Fitting a minibinder to a helix-turn-helix protein

How does a small protein grip a surface where oily side chains lie beside small polar groups and charged ones? It has to cover the oily parts closely without stranding polar atoms away from water. That is the problem posed by this site on a sigma factor-like helix-turn-helix DNA-binding protein from Streptomyces lydicus. Nothing here was measured: every structure and effect on binding is a computer prediction.

The target sequence is MTASLGYTAFRLLYEDVYLTYAERRLGDRQAASGAVLAAFGALSAVWGEVLSSSSPAAIAWQVLDHAVCAGRPECGTAQGVDALRDVLPAEQADAVLIHRCMGMSVREAAALMGIEESTLAALLRMAERNLPRG

The starting binder, 72 residues long, is MKKKKSKKLKKEFEENLKILSEENPEFEEVIKKLNYEFDSEEVLSLLKVLLHMRPEDRVKVLRKIAEEFEKQ

A model of the two together, with the target as the first chain:
Amino acid sequence: MTASLGYTAFRLLYEDVYLTYAERRLGDRQAASGAVLAAFGALSAVWGEVLSSSSPAAIAWQVLDHAVCAGRPECGTAQGVDALRDVLPAEQADAVLIHRCMGMSVREAAALMGIEESTLAALLRMAERNLPRG
Amino acid sequence: MKKKKSKKLKKEFEENLKILSEENPEFEEVIKKLNYEFDSEEVLSLLKVLLHMRPEDRVKVLRKIAEEFEKQ
Repeated sequence: MTASLGYTAFRLLYEDVYLTYAERRLGDRQAASGAVLAAFGALSAVWGEVLSSSSPAAIAWQVLDHAVCAGRPECGTAQGVDALRDVLPAEQADAVLIHRCMGMSVREAAALMGIEESTLAALLRMAERNLPRG
Repeated sequence: MKKKKSKKLKKEFEENLKILSEENPEFEEVIKKLNYEFDSEEVLSLLKVLLHMRPEDRVKVLRKIAEEFEKQ
């Protein structure tokens, strides 16, 4: 029904970056838009609980990932678009995508994922070690 | 009983605004302006979510909210 001002503030802060991330993951603007809409719809339905949590950003990030995974094309026409997750664990792939591909600082990326900066830095170091050397 | 709920809402509002203003003193005027345009319960929900944000993100969000409702 009527979204709270708090929910609206949260959505306005993150909706554009969520769309950018989803588009990078899905390779399709329509699919990305649908995934982001589904994610915020789910968050809206339980917003009181999300706001009461220790990290609304972390919950929202998990909801977005779920919506993106559900929005992937069945035909596999997005070959290579989600390539980081083919070779890295999900969190490491996300850290690399957000920081290096989307150009967000470590501080910004950590806030987006709802994790500590030191955790994000560790994910990036682990990703460097896990990437194929050739 | 409406007045009693309003007094409790005002107290919670003032408590959250005080915490927020200690980190971003300029927000007090912005929040008071929003409180004229929106129900205090709505503005309280905003205060609560802002407390989960980094101070720099709070500035971005308040700017976006102002742009969203500039037609007033």

The binder meets the target mainly through its third and fourth helices and the loop joining them. Each round edits the best design so far and is judged against it.

Does the binder attach better after S45T, K48E, M53I and V61T? No, it is predicted to attach far less well, with no reliable bound arrangement. Before the edits, binder S45 hydrogen-bonds to the backbone of target G6, K48 lies against target L51, M53 against L13, and V61 against A9 and L13. Bringing a carboxylate and a hydroxyl to those nonpolar surfaces may be costly, but the four edits cannot be judged separately. All are dropped.

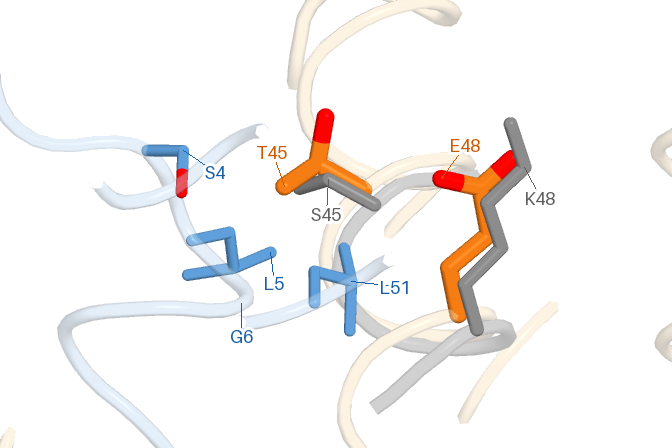
S45T and K48E near target L5, G6 and L51, with the variant laid onto the earlier design's pose; old side chains are gray, new ones orange and target residues blue. Dashes in these pictures mark polar contacts in a single prediction; the text follows the consensus of the predictions, so the two can differ.

How do R54W and E68I alter the interaction? The predicted interaction is greatly diminished. Binder R54, in the loop, rests on target R107 despite their shared positive charge, while binder E68 only grazes target L12. Removing the repulsion sounds helpful, yet the variant finds no convincing placement, leaving no new contacts to explain the loss. Neither edit is kept.

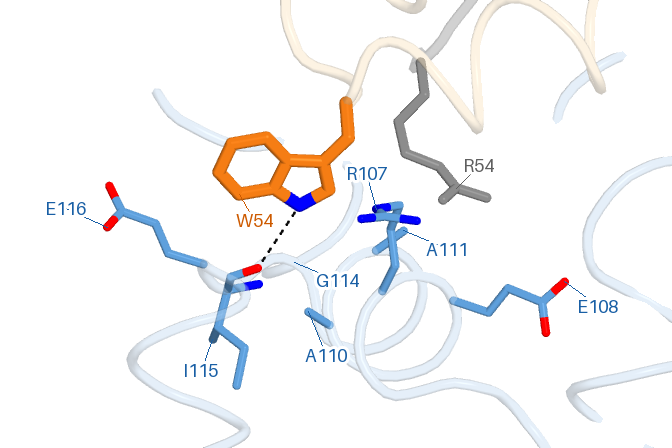
R54W near target R107, E108 and A111.

In what direction, if any, does R54Q alone move binding? Predicted binding moves sharply downward, again without a trustworthy complex. Glutamine is neutral and shorter than arginine, so perhaps this design depends on the packing against target R107 more than it suffers from the charge. R54 stays.

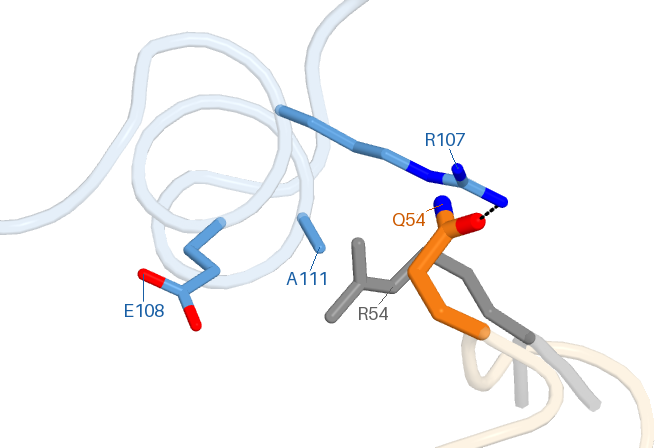
R54Q beside target R107, E108 and A111.

Does V49M help the binder attach? Yes, the modelled attachment is far better. From the third helix, binder V49 sits against target G6, F10, W47 and L51. Methionine keeps these partners and also reaches target P56. Its longer, flexible, nonpolar chain probably fills a hollow that valine leaves partly empty, and its sulfur suits aromatic neighbors. This becomes the best design so far.

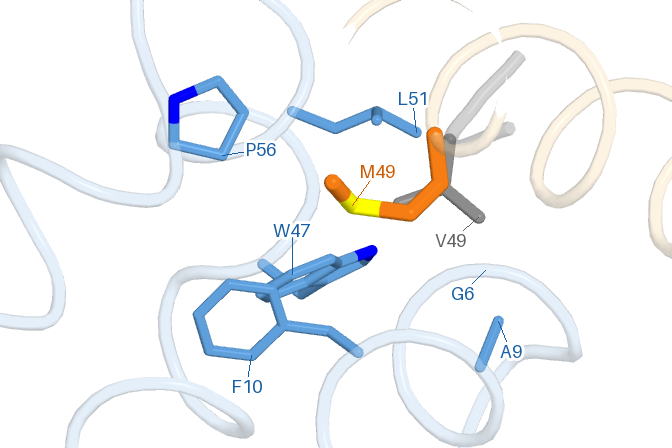
V49M among target G6, F10, W47, L51 and P56.

What do K48I and V61M do to the interaction? They are predicted to weaken it greatly. Binder I48 lies on target L51, as lysine did. M61, in the fourth helix, adds target L12 to valine's partners, A9 and L13. Elsewhere, binder R54 gains target A111, but binder E42 stops packing on target L5. A longer side chain facing the target's helix might push the binder out of position, though neither edit is tested alone. Both are discarded.

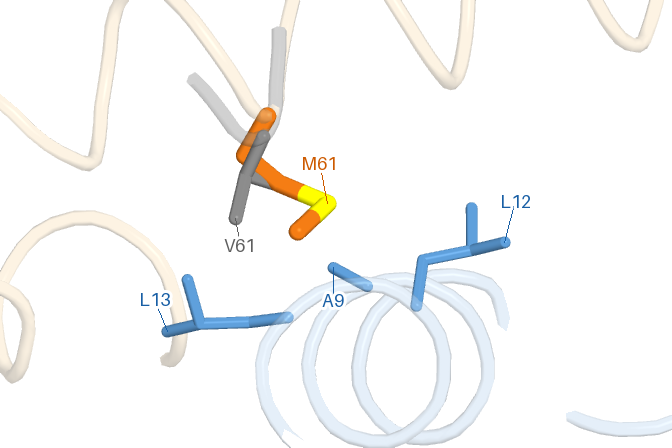
V61M against target A9, L12 and L13.

Which way does L46V move binding? Steeply downward in the prediction, which no longer settles on a bound position. Binder L46, in the third helix, packs against target L5. Valine is also oily, but it is shorter and less at home in a helix, so lost reach or a less stable helix could be responsible. L46 remains.

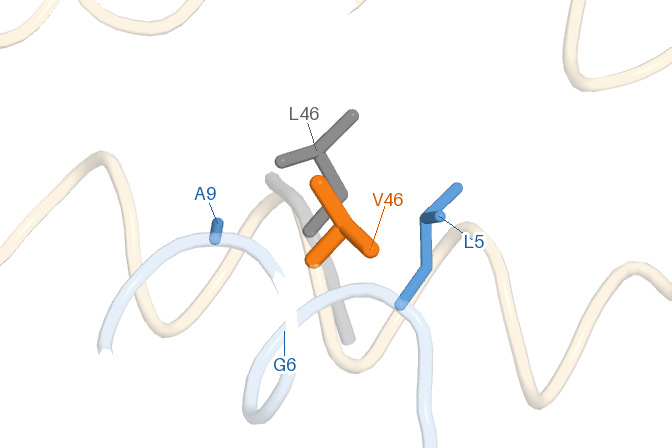
L46V near target L5, G6 and A9, with the variant laid onto the earlier design's pose.

Is attachment better after R54N? No, it is expected to be about as before. Asparagine removes the repulsion with target R107 but only brushes R107 and A111, so gain and loss may cancel. The chemically similar glutamine fared much worse, but in a binder lacking M49, which may now hold the complex firmly enough to tolerate the change. The edit is not adopted.

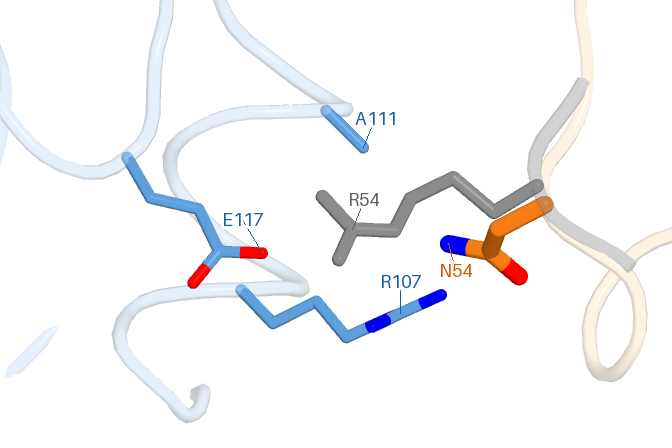
R54N near target R107 and A111.

How do K48I and M49Q change the interaction? The computed interaction is greatly diminished, and the binder has no dependable position. Before the edits, binder K48 touches target L51 and M49 occupies the hollow by target F10 and W47. Glutamine is about as long as methionine, but its amide would find few hydrogen-bond partners there. That is a plausible cause, although K48I comes with it. Both edits are dropped.

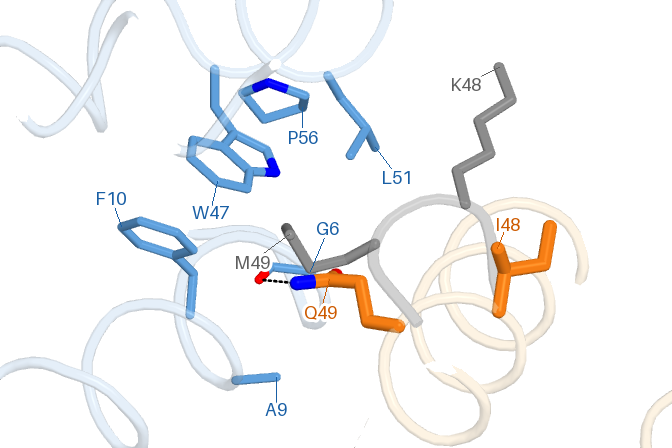
M49Q and K48I near target F10, W47, L51 and P56.

Where do S45G, K48I, I65V and K71S take binding? Predicted binding goes upward. Binder G45 gives up serine's hydrogen bond to target G6 and barely meets G6 and L51. I48 stays on target L51, V65 stays on target A9, and position 71 has no lasting target contact either way. Elsewhere, binder E68 forms a salt bridge with target R11, F69 packs on target T8, and R54 reaches target A111.

Smaller side chains at 45 and 65 may let the helices settle closer, though no single edit can take the credit. K48I, present in two earlier losses, evidently can belong to an improved design. All four edits are carried forward.

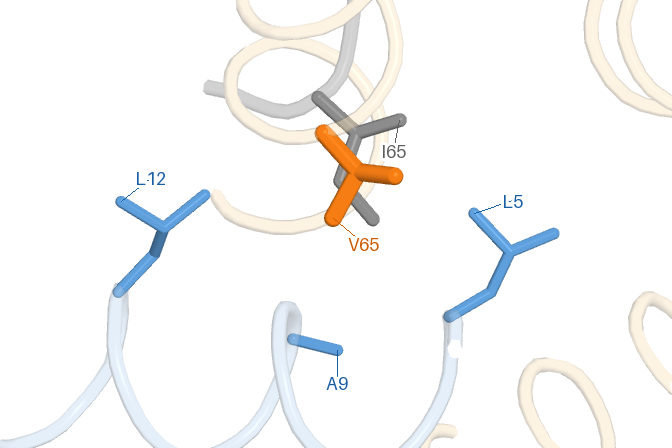
I65V beside target L5, A9 and L12.

Does E68Q improve attachment? No, the prediction is about the same. Neutral glutamine loses the salt bridge to target R11 and just skims T8 and L12, while binder F69 slips off target T8. The bridge apparently contributes little, as is common where water competes for the charges. E68 is retained.

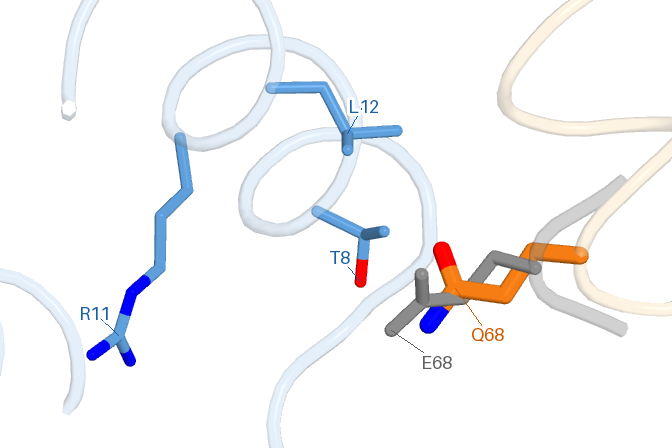
E68Q near target T8, R11 and L12.

What effect does E42D have on the interaction? It leaves the modelled interaction essentially unaltered. Like glutamate, the shorter aspartate in the binder's third helix packs on target S4 and L5 and hydrogen-bonds to the L5 backbone. Either length seems able to do this job, and E42 stays.

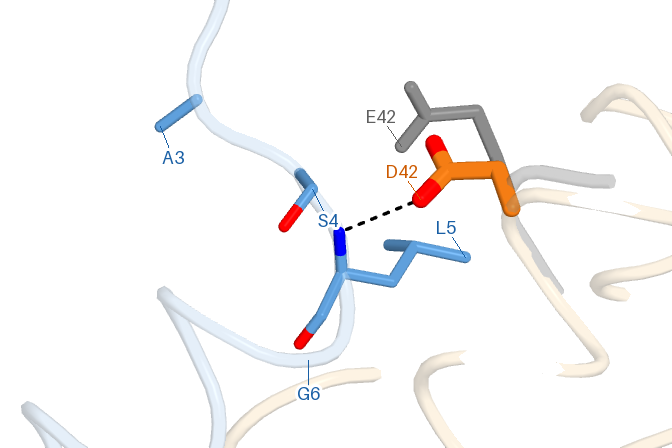
E42D beside target A3, S4, L5 and G6.

In what direction does E56D move binding? In neither; predicted binding stays about level. Binder E56 forms a salt bridge with target R107, whereas aspartate makes no steady contact. Binder K64 also leaves target L12. This charge pair, too, appears dispensable, and the edit is set aside.

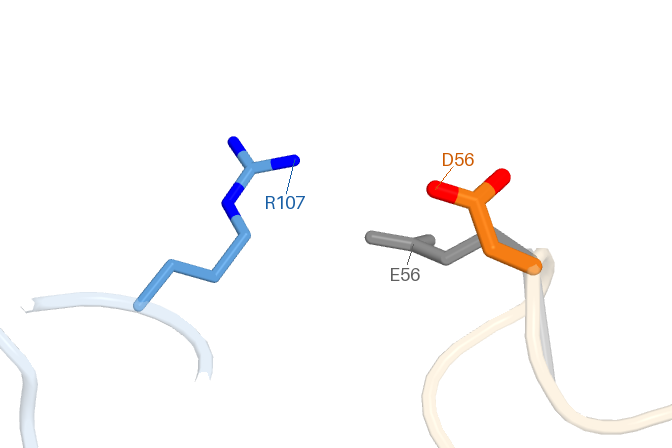
E56D and target R107.

Does the binder hold on better with R54Y and P55T? No, it is predicted to hold far less well. Binder Y54 keeps arginine's packing on target R107 and A111 but loses E108. P55, at the start of the fourth helix, grazes R107, and threonine loses that touch. Farther away, binder E42 loses its hydrogen bond to the target L5 backbone. A bulky ring or the loss of proline's rigidity may shift the binder, but the two cannot be told apart. Neither is kept.

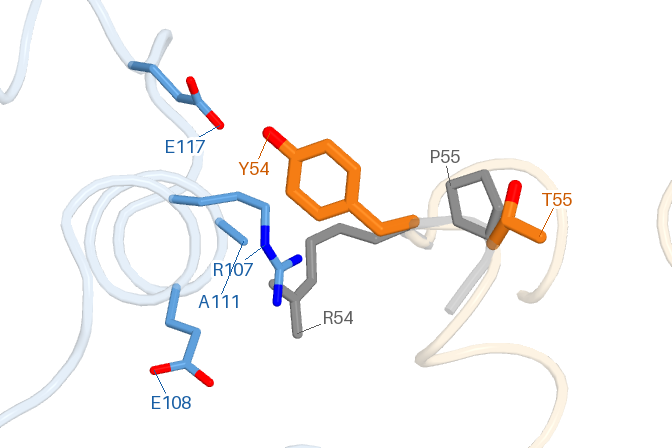
R54Y and P55T near target R107, E108 and A111.

How do E56L and F69L affect the interaction? The computed interaction is little changed. Binder L56 gives up the salt bridge to target R107, consistent with the tolerance of E56D. In the fourth helix, L69 keeps phenylalanine's contact with target L5 but loses T8, suggesting that a smaller nonpolar side chain can suffice. The best design so far stands.

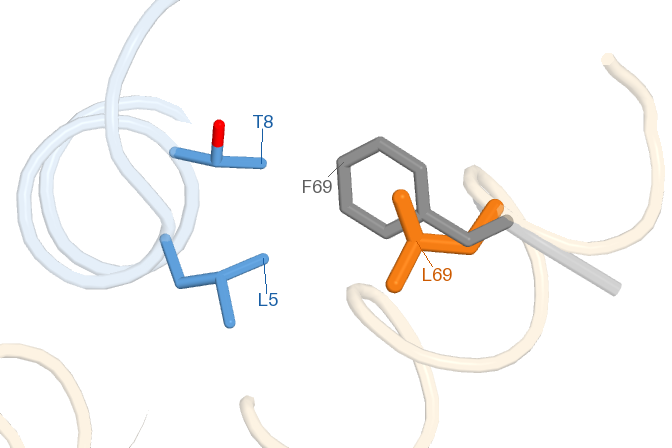
F69L near target L5 and T8.

Which way do V30I and E42N send binding? Upward, according to the prediction. Binder position 30, in the second helix, has no steady target contact before or after. N42 no longer packs on target S4, but it keeps the packing and backbone hydrogen bond at L5 and adds a hydrogen bond to the A3 backbone. Binder F69 gains target A3, while K64 loses L12.

An amide can both donate and accept hydrogen bonds, which suits exposed backbone and could explain why asparagine might offer more than aspartate. V30I may also help from within the binder. Both edits are kept.

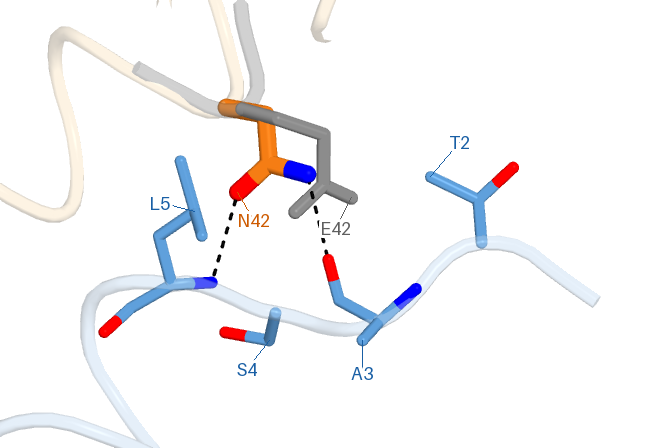
E42N beside target A3, S4 and L5.

Is the binder better attached after H52W, M53F, E56D and F69T? No, its predicted attachment is weaker. Binder W52 extends histidine's contact with target P56 to S54 and S55, and F53 adds target F10 to methionine's A9 and L13. D56 loses the bridge to target R107, while T69 retains only a faint touch on L5, where phenylalanine covered target A3, L5 and T8. Since E56D was tolerated earlier, suspicion falls on the lost cover at 69 or crowding by the new rings. The set is dropped.

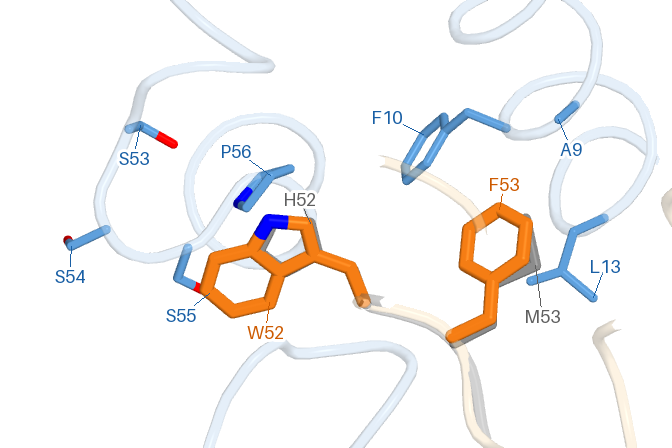
H52W and M53F near target F10, L13, S54, S55 and P56.

How does R54L alter the interaction? It is predicted to make little difference. Binder L54 sheds the repulsion, keeps the packing on target R107 and A111, and adds E108. The contacts look more favorable, and they do not explain why no gain follows. R54 remains.

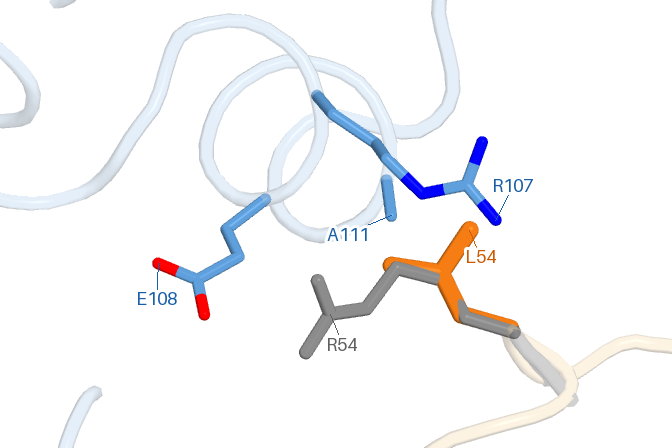
R54L against target R107, E108 and A111.

The best design overall carries V30I, E42N, S45G, K48I, V49M, I65V and K71S. It is predicted to bind far better than the starting binder, with a confidently modelled interface.

Its sequence is MKKKKSKKLKKEFEENLKILSEENPEFEEIIKKLNYEFDSENVLGLLIMLLHMRPEDRVKVLRKVAEEFESQ

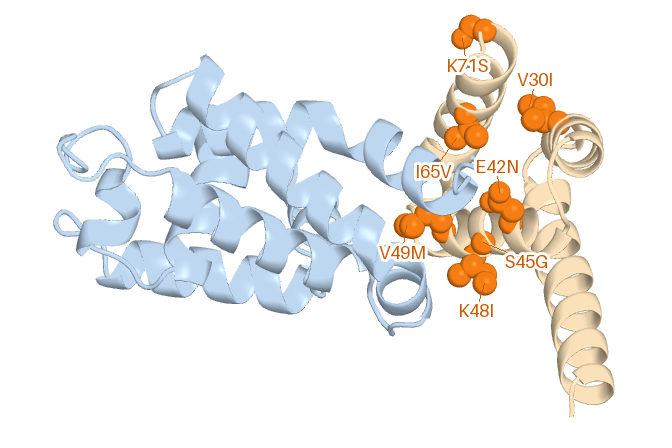
The whole final complex, with the target pale blue, the binder pale orange and side chains that differ from the start as orange spheres.

What, then, does this target want? Most clearly, the predictions favor a long, flexible, nonpolar side chain at binder position 49, with methionine reaching target F10, W47, L51 and P56. They also favor leucine at 46 against target L5 and a hydrogen-bonding residue at 42 for the nearby target backbone, with asparagine in the best design. On evidence from grouped edits, they favor compact residues at 45, 61 and 65, facing the target helix that carries G6, A9 and L13, and nonpolar cover from phenylalanine or leucine at 69.

The salt bridges from binder positions 56 and 68 appear individually optional. With M49 present, position 54 accepts arginine, asparagine or leucine, and removing its charge brings no predicted gain. The predictions argue against shortening L46 and, less certainly, against polar side chains at 49, 61 or 69, extra length at 61, and large aromatic rings at 52 to 54.